# A helical minibinder for a Tc1-like transposase domain

The site considered here, on a Tc1-like transposase DDE domain-containing protein from Pleocyemata, mixes greasy side chains with acidic and basic ones along a largely helical surface. The chemical problem is to cover the nonpolar groups without stranding the neighboring charges away from water or a partner. All structures here are models, and every effect on binding is calculated from them rather than measured.

Target sequence: MKKKRLLFCKRYRHWTPEQWKKVMLSDESTFRLVRMASKTVCRPSGVSRYDPKYTVKNVKHPDSVMVWGSFSGYKGSGGLYFLPKNVTMKGANYIEVLRDHLLVPYDIHECEVFMQDSAPAHRCKAVTKFLTDNNIPVLDWPGNSPDLNPIENAWNKMKNTIAKKRPTNINELKQALTKLWGDMDLSYFTNLATSMPNRIEMVISYKGNMTKY

Starting binder, 75 residues: MSPVIRRFRRNLRAFLEEILRNPEGEEEAFERFLAASLEGADPSDRRFIEKRLGLLYRRFKRPGMFEELREELRQ

The two are predicted to dock like this:
């Protein structure tokens, strides 16, 4: 992992902020409804005489939705897609997501390259063929690198807002997410994309280790 | 990426922005968009544009517009 992260960072070390703005950055994330009786599981290292059961099982998991989203630094928010309940992302349905939610934004944002992580569904031959057939170059992403992926910051911002809004059902959650995604300022997305040179240099200085970015 | 394809992408953005603002002018805006995008296109670029516009039809669900566009691209 550290070797792949360093190779990626050294390969793209000299990319300019303008080049990063023309990347369609993408990721999946899970958003959950606010739990009514959530408790933090606390497990401090070295606790020996301390025996309250800080390990408290939450009640049944709140409902959630998995989201696929994208953005560019040049034009801002791209597609946003909600996976159906109990559906996992696999090659065939990922192709449908790309067809229906990537291609238009990619074109109108005038993107030059697409970034996706190394999830198994994304590495499928049918997915690779779809992207090649549609003339969409793919960035050579190192995997397991949320500190390098600026969309993680956007996800966290949305999760914080959802925690305050407290939607009461999945439809309200989807509506809130759609509005939040569409309403984010272009300048915010531009700053995320242009942070890539700094993220890259930090990984290099950490010798490929995970950073706090 | 060819200059024709880059122009198509810019024209597509401008077209979509225009019809959102002025829906009643859609037919004329579409004709301008198509003509501007096909100017100087070789067969390879025409095929790319046709394929991408067919996929846009699925996304926008505008039956008449994309069918008409597909006919123009086949010429």
């Amino acid at each position: 992992m550290k070797k792949k992260r360093l190779l990626f960072c050294k390969r793209y070390r000299h990319w300019t902020p303008e080049q990063w703005k023309k990347v369609m950055l993408s990721d999946e994330s899970t958003f959950r409804l606010v739990r009514m009786a959530s408790k933090t599981v606390c497990r401090p290292s070295g606790v020996s005489r301390y025996d309250p059961k800080y390990t408290v099982k939450n009640v049944k998991h709140p409902d959630s939705v998995m989201v696929w989203g994208s953005f560019s630094g040049y034009k801002g928010s791209g597609g946003l897609y909600f996976l159906p309940k109990n559906v996992t992302m696999k090659g065939a349905n990922y192709i449908e997501v790309l067809r229906d939610h990537l291609l238009v934004p990619y074109d109108i944002h005038e993107c030059e390259v697409f970034m996706q992580d190394s999830a198994p569904a994304h590495r499928c031959k049918a997915v690779t063929k779809f992207l090649t057939d549609n003339n969409i170059p793919v960035l050579d992403w190192p995997g397991n690198s949320p500190d390098l992926n600026p969309i993680e910051n956007a996800w966290n911002k949305m999760k914080n807002t959802i925690a305050k809004k407290r939607p009461t059902n999945i439809n309200e959650l989807k509506q809130a997410l759609t509005k939040l995604w569409g309403d984010m300022d272009l300048s915010y997305f531009t700053n995320l994309a242009t942070s890539m040179p700094n993220r890259i240099e930090m990984v290099i200085s950490y010798k490929g280790n995970m950073t706090k970015y | 990426m060819s200059p024709v394809i880059r122009r198509f992408r810019r024209n597509l953005r401008a077209f979509l922005e225009e019809i959102l603002r002025n829906p009643e002018g859609e037919e004329e805006a579409f004709e301008r968009f198509l003509a501007a995008s096909l100017e100087g296109a070789d067969p390879s670029d025409r095929r790319f544009i046709e394929k991408r516009l067919g996929l846009l039809y699925r996304r926008f669900k505008r039956p008449g517009m994309f069918e008409e566009l597909r006919e123009e691209l086949r010429q």

Each candidate is made from the current lead, initially the starting binder, and compared with it. Mutated residues belong to the binder, and the residues they contact belong to the target.

1. Arg6Asp + Leu16Arg. In the binder's first helix, Arg6 forms a salt bridge with Glu112, while Leu16 grazes Val104 and Ile108. Predicted affinity decreases sharply. Arg16 lies against Ile108, but Asp6 has no steady partner. Reversing a charge near an acid and putting another beside nonpolar surface could both be costly.

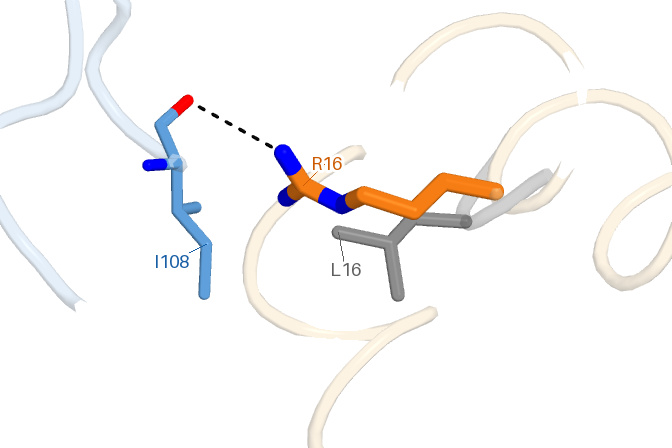
Leu16Arg near Ile108, with the old binder overlaid on the new pose; in close-ups, old side chains are gray, new ones orange and target residues blue. Here and below, any dashes link polar atoms that lie close in one sampled model; the text counts only contacts that most of the models share.

2. Leu55Met + Arg58Met. In the third helix, Leu55 rests on Leu103, and Arg58 sits near the like-charged Arg99. Predicted binding is essentially unchanged, so the lead stays. Met55 reaches Arg99, Leu103, Phe130 and Asn134, Met58 makes no lasting contact, and binder Arg62 pairs with Asp100 while approaching Arg99. The broader packing brings no evident net gain.

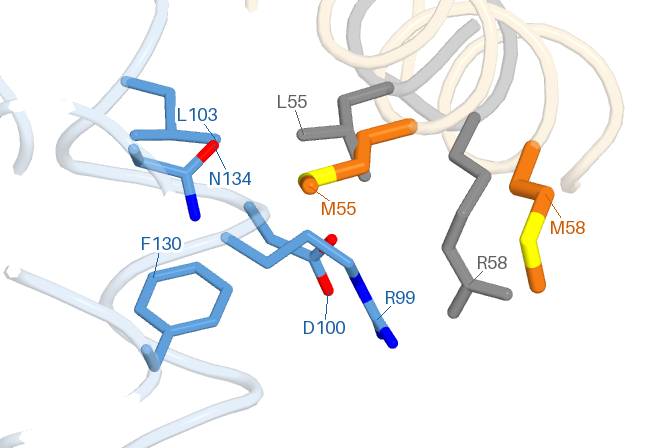
Leu55Met + Arg58Met with target Arg99, Asp100, Leu103, Phe130 and Asn134.

3. Arg10Asn + Arg13Tyr. Arg10 brushes Glu110. Arg13, though near target Lys75, bridges to Glu110, packs against Ile108 and hydrogen-bonds to its backbone. The calculation strongly disfavors the pair and finds no reliable binding mode. Removing positive charge beside Glu110 is a plausible cause.

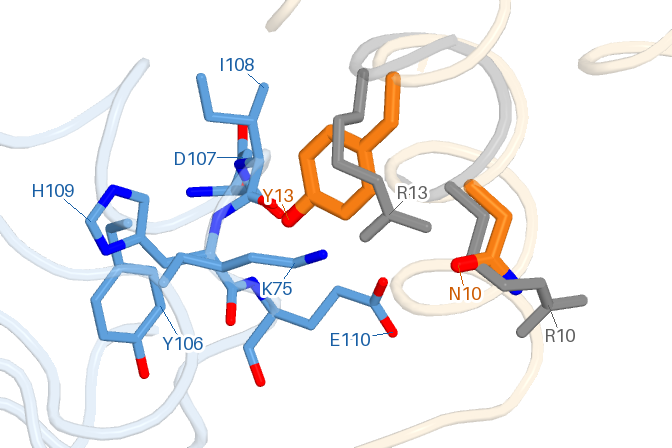
Arg10Asn + Arg13Tyr, placed on the lead's pose, near target Lys75, Ile108 and Glu110.

4. Arg52His + Arg59Gln. From the third helix, Arg52 covers Leu103, pairs with Asp107 and hydrogen-bonds to the Asn134 backbone. Arg59 lies against Asp100 and bonds to its backbone. This candidate ranks lower. It docks differently, with His52 bonded to the Asp100 backbone and touching Val104, and Gln59 on Ile108. The shorter, largely neutral replacements probably cannot hold the original arrangement.

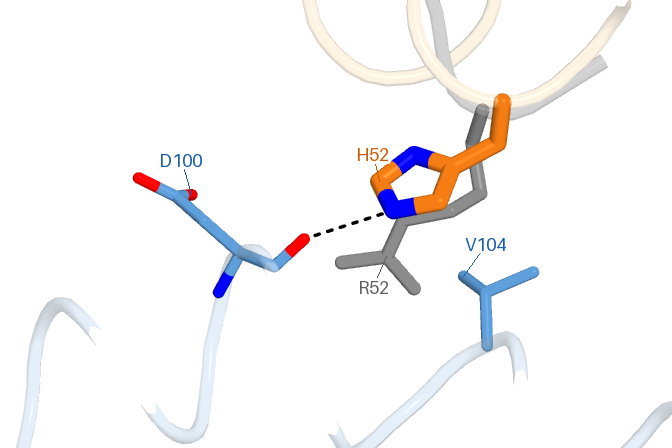
Arg52His near target Asp100 and Val104, with the old binder overlaid on the new pose.

5. Met1Ala + Arg13Leu. Terminal Met1 only skims Cys111, whereas Arg13 engages Ile108 and Glu110. Predicted binding is reduced. Ala1 grazes Glu112, and Leu13 keeps the packing on Ile108 without the polar bonds. Binder Glu72 gains a hydrogen bond to His101, but binder Arg6 loses Glu112 and Arg9 loses the Asp107 backbone, suggesting a loosened polar network.

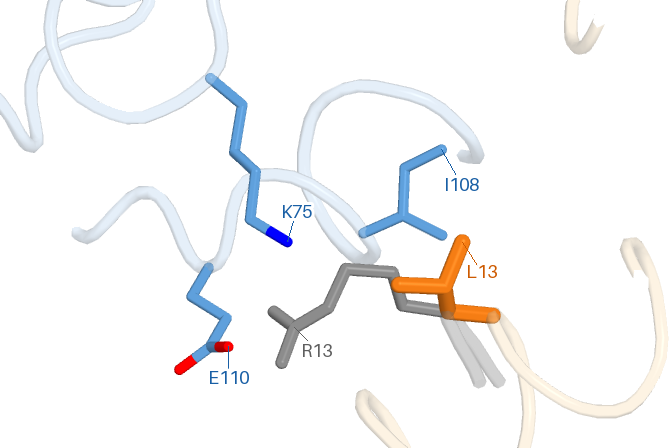
Arg13Leu with target Lys75, Ile108 and Glu110.

6. Arg9Leu + Arg58Glu. Arg9, in the first helix, hydrogen-bonds to the backbones of Tyr106, Asp107 and Cys111, lies against Asp107 and Glu110, and forms a salt bridge with Asp107. Arg58 neighbors Arg99. Predicted affinity falls steeply, and no dependable pose emerges. Glu58 might have complemented Arg99, but leucine can supply none of Arg9's polar bonds.

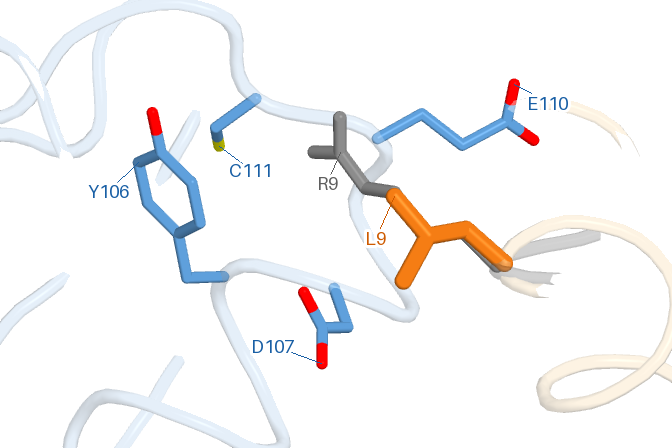
Arg9Leu, placed on the lead's pose, with target Tyr106, Asp107, Glu110 and Cys111.

7. Arg9Lys + Arg59His. Position 9 keeps its charge beside Asp107, while the arginine bonded to the Asp100 backbone becomes a ring. The change is expected to hurt. The binder shifts, leaving Lys9 only skimming Tyr106 and Cys111 and His59 on Val104, and binder Arg6 loses its salt bridge. Charge alone may be insufficient at position 9, though His59 could share the blame.

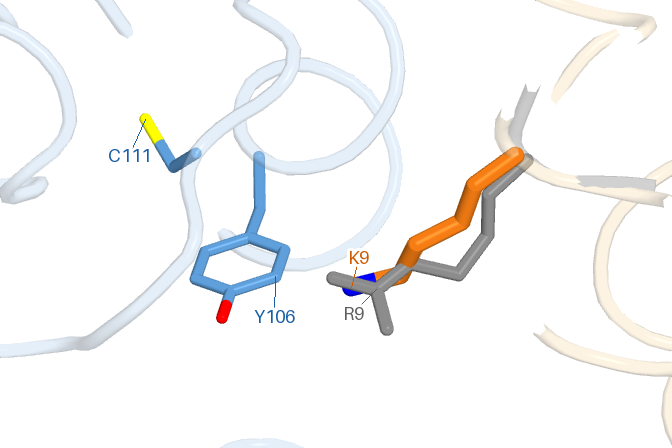
Arg9Lys near target Tyr106 and Cys111, with the old binder overlaid on the new pose.

8. Arg9Lys + Leu56Phe. The same replacement of the backbone-bonding Arg9 accompanies enlargement of Leu56, which sits on Val104. Predicted affinity decreases. Phe56 still meets Val104 and Lys9 pairs with Asp107, but position 9 makes no backbone bonds, and binder Arg6 and Arg59 lose polar contacts. Lysine's compact ammonium group probably cannot span the acceptors that a broad guanidinium reaches.

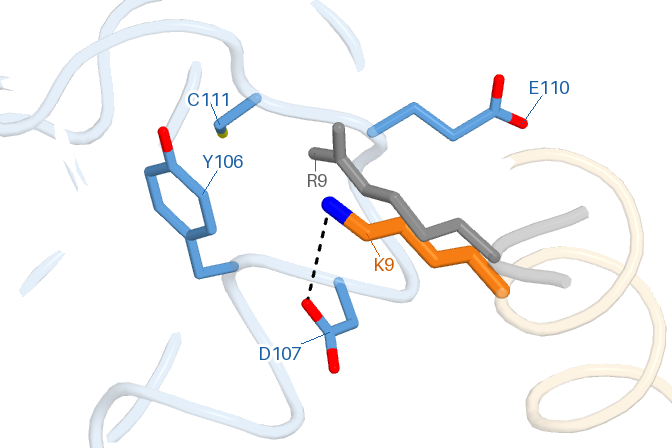
Arg9Lys with target Tyr106, Asp107, Glu110 and Cys111.

9. Arg9Gln + Arg10Lys. Arg9 gives up its charge beside Asp107, while Arg10, at the fringe of Glu110, stays basic. The candidate ranks far lower, with no trustworthy placement. Glutamine can donate hydrogen bonds, but likely lacks the reach and charge required.

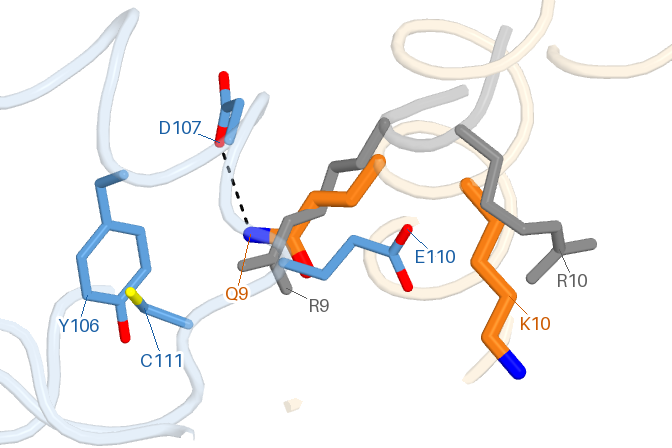
Arg9Gln + Arg10Lys with target Tyr106, Asp107, Glu110 and Cys111.

10. Met65Lys + Glu72His. Neither of these fourth-helix residues contacts the target consistently. Predicted binding is improved, and this candidate becomes the current lead. Lys65 remains unengaged, while His72 settles against Val104 and Pro105. A ring plausibly suits that nonpolar patch better than a carboxylate, although both mutations also make the binder less negative opposite an acid-rich surface.

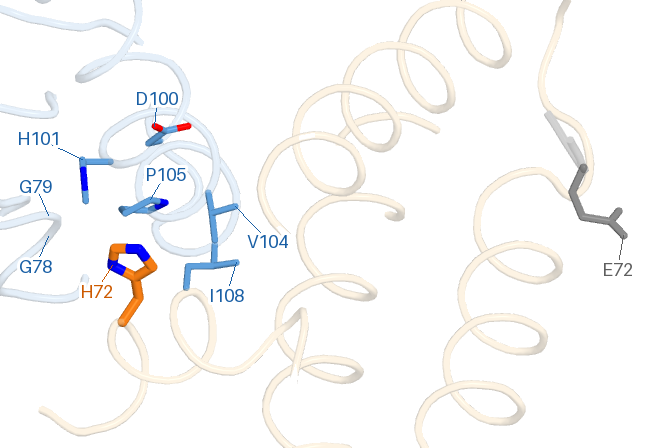
Glu72His near target His101, Val104 and Pro105, with the old binder overlaid on the new pose.

11. Arg9Phe + Gln75Asn. Arg9 still holds the backbone around Asp107. The binder's terminal Gln75 hydrogen-bonds to Ser77 and touches Gly182. Predicted binding is greatly reduced, and the docking becomes uncertain. A phenyl ring is flat like guanidinium, but has neither charge nor hydrogen-bond donors.

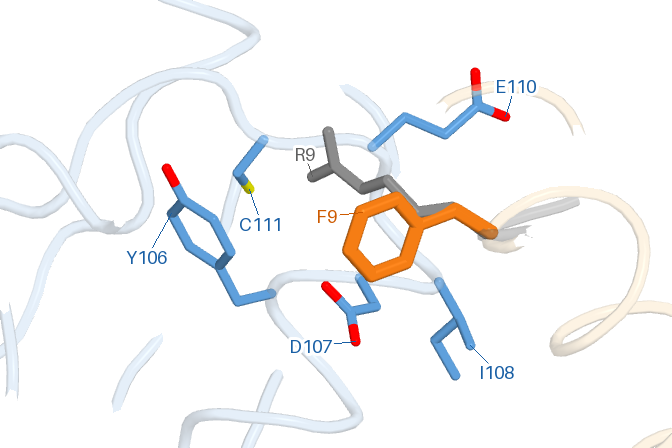
Arg9Phe, placed on the lead's pose, with target Tyr106, Asp107, Ile108, Glu110 and Cys111.

12. Glu24Ala + Gln75Asn. Glu24 lies in a loop with no steady partner, and Gln75 meets Ser77 and Gly182. The ranking hardly moves, and the lead is retained. Ala24 is likewise unengaged, while Asn75 bonds to the backbone of target Lys75. This apparent tolerance points to Arg9Phe as the main liability in candidate 11.

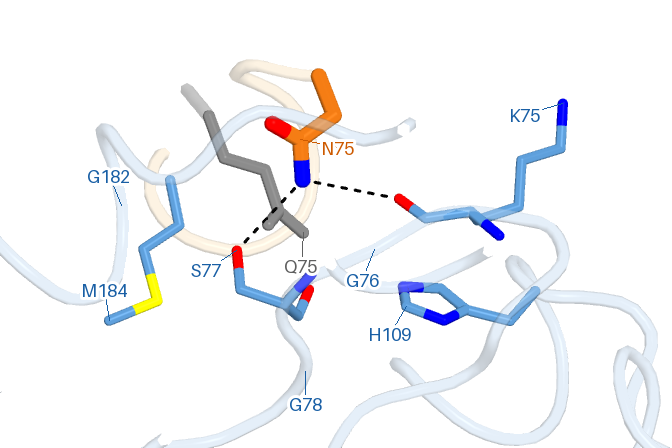
Gln75Asn near target Lys75, Ser77 and Gly182.

13. Arg9Trp + Leu12Tyr. Aromatic groups replace both the arginine paired with Asp107 and the leucine resting on Ile108. The combination is heavily disfavored by the calculation, which yields no convincing pose. Tryptophan's neutral indole probably cannot reproduce arginine's bonding, and Tyr12 may add crowding.

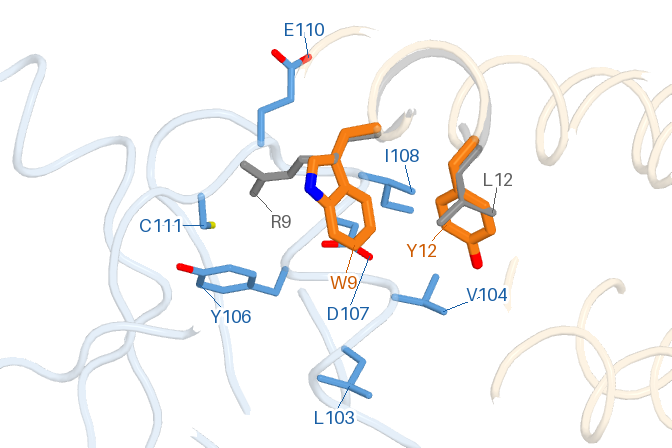
Arg9Trp + Leu12Tyr, placed on the lead's pose, near target Asp107, Ile108 and Glu110.

14. Arg9Ile + Gln75Tyr. These mutations alter the binder's contacts around Asp107 and at Ser77 and Gly182. Predicted affinity drops markedly, without a well-defined complex. Isoleucine would leave the backbone carbonyls unpartnered, while the effect of Tyr75 cannot be separated.

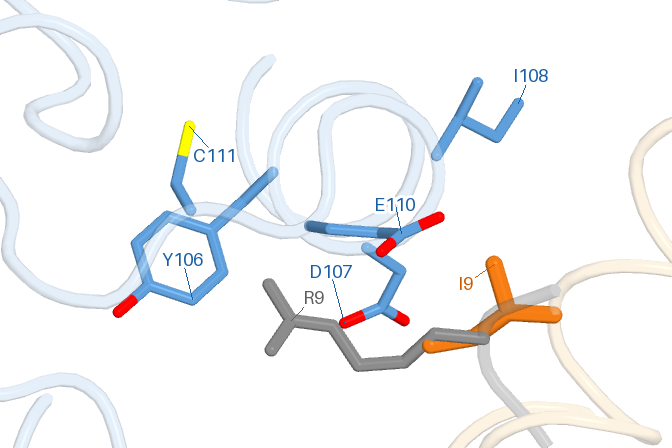
Arg9Ile with target Tyr106, Asp107, Ile108, Glu110 and Cys111.

15. Leu55Glu + Leu56Ile. In the current lead, Leu55 makes only glancing contact with Arg99, Leu103 and Asn134, and Leu56 rests on Val104. The pair is expected to help, and this candidate takes over as lead. Glu55 forms a salt bridge with Arg99 while packing against Leu103, and Ile56 covers both Leu103 and Val104. Charge pairing, which Met55 could not offer, and fuller nonpolar coverage may each contribute.

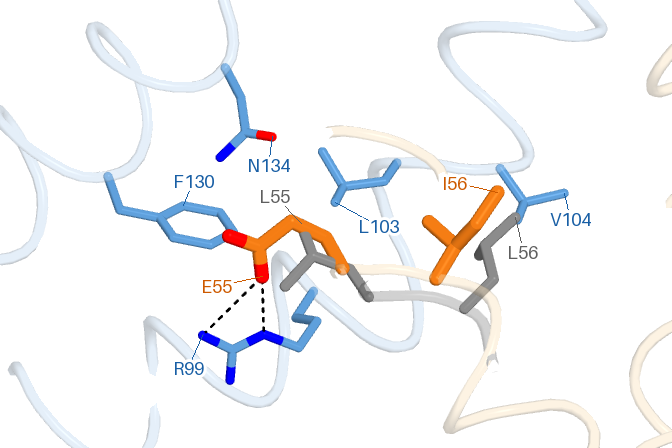
Leu55Glu + Leu56Ile with target Arg99, Leu103, Val104, Phe130 and Asn134.

16. Met1Trp + Arg9Leu. Met1 lightly touches Cys111, and Arg9 retains its network around Asp107. This candidate ranks far below the lead and has no credible pose. As in candidate 6, the loss of arginine's polar bonds is the likely reason.

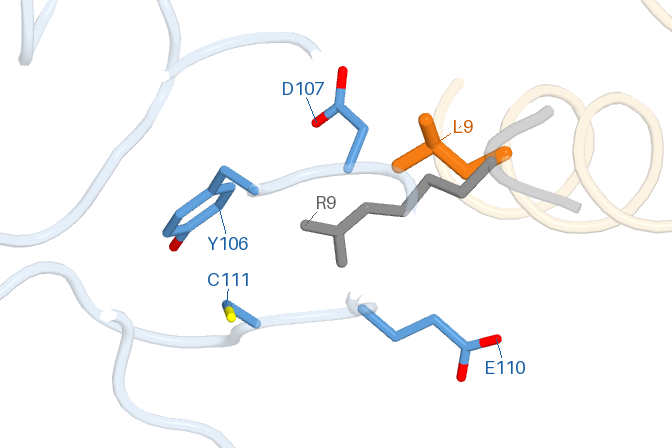
Arg9Leu with target Tyr106, Asp107, Glu110 and Cys111.

The best design is candidate 15, carrying Leu55Glu + Leu56Ile + Met65Lys + Glu72His. It ranks far above the starting binder, and its interface is predicted with confidence.

Final sequence: MSPVIRRFRRNLRAFLEEILRNPEGEEEAFERFLAASLEGADPSDRRFIEKRLGEIYRRFKRPGKFEELREHLRQ

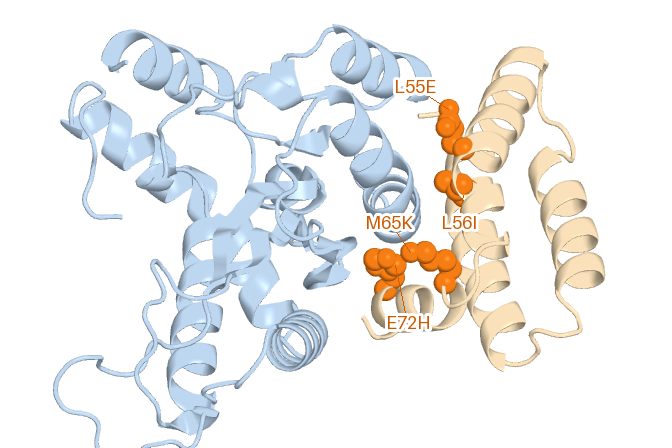
The final complex, with the target pale blue, the binder pale orange and side chains that differ from the start as orange spheres.

The predictions favor, above all, arginine at binder position 9, pairing with target Asp107 and bonding to the surrounding backbone. Every candidate replacing it ranks lower, although each carries a second mutation. Lysine costs less than the neutral replacements, and greasy or aromatic groups are best avoided. With thinner evidence, the calculations also favor keeping binder Arg6 opposite Glu112, Arg13 against Ile108, and Arg52 across Leu103, Asp107 and Asn134.

The target's nonpolar strip of Leu103, Val104, Pro105 and Ile108 appears suited to moderately sized side chains: binder Leu12, Ile56, Leu69 and His72. Along its edge, the favored design meets each charge with its opposite, setting binder Glu55 against Arg99, Arg58 against Glu96 and Arg62 against Asp100. The predicted preference is for close packing on this strip with its polar border satisfied, and against trading well-placed arginines for bulk.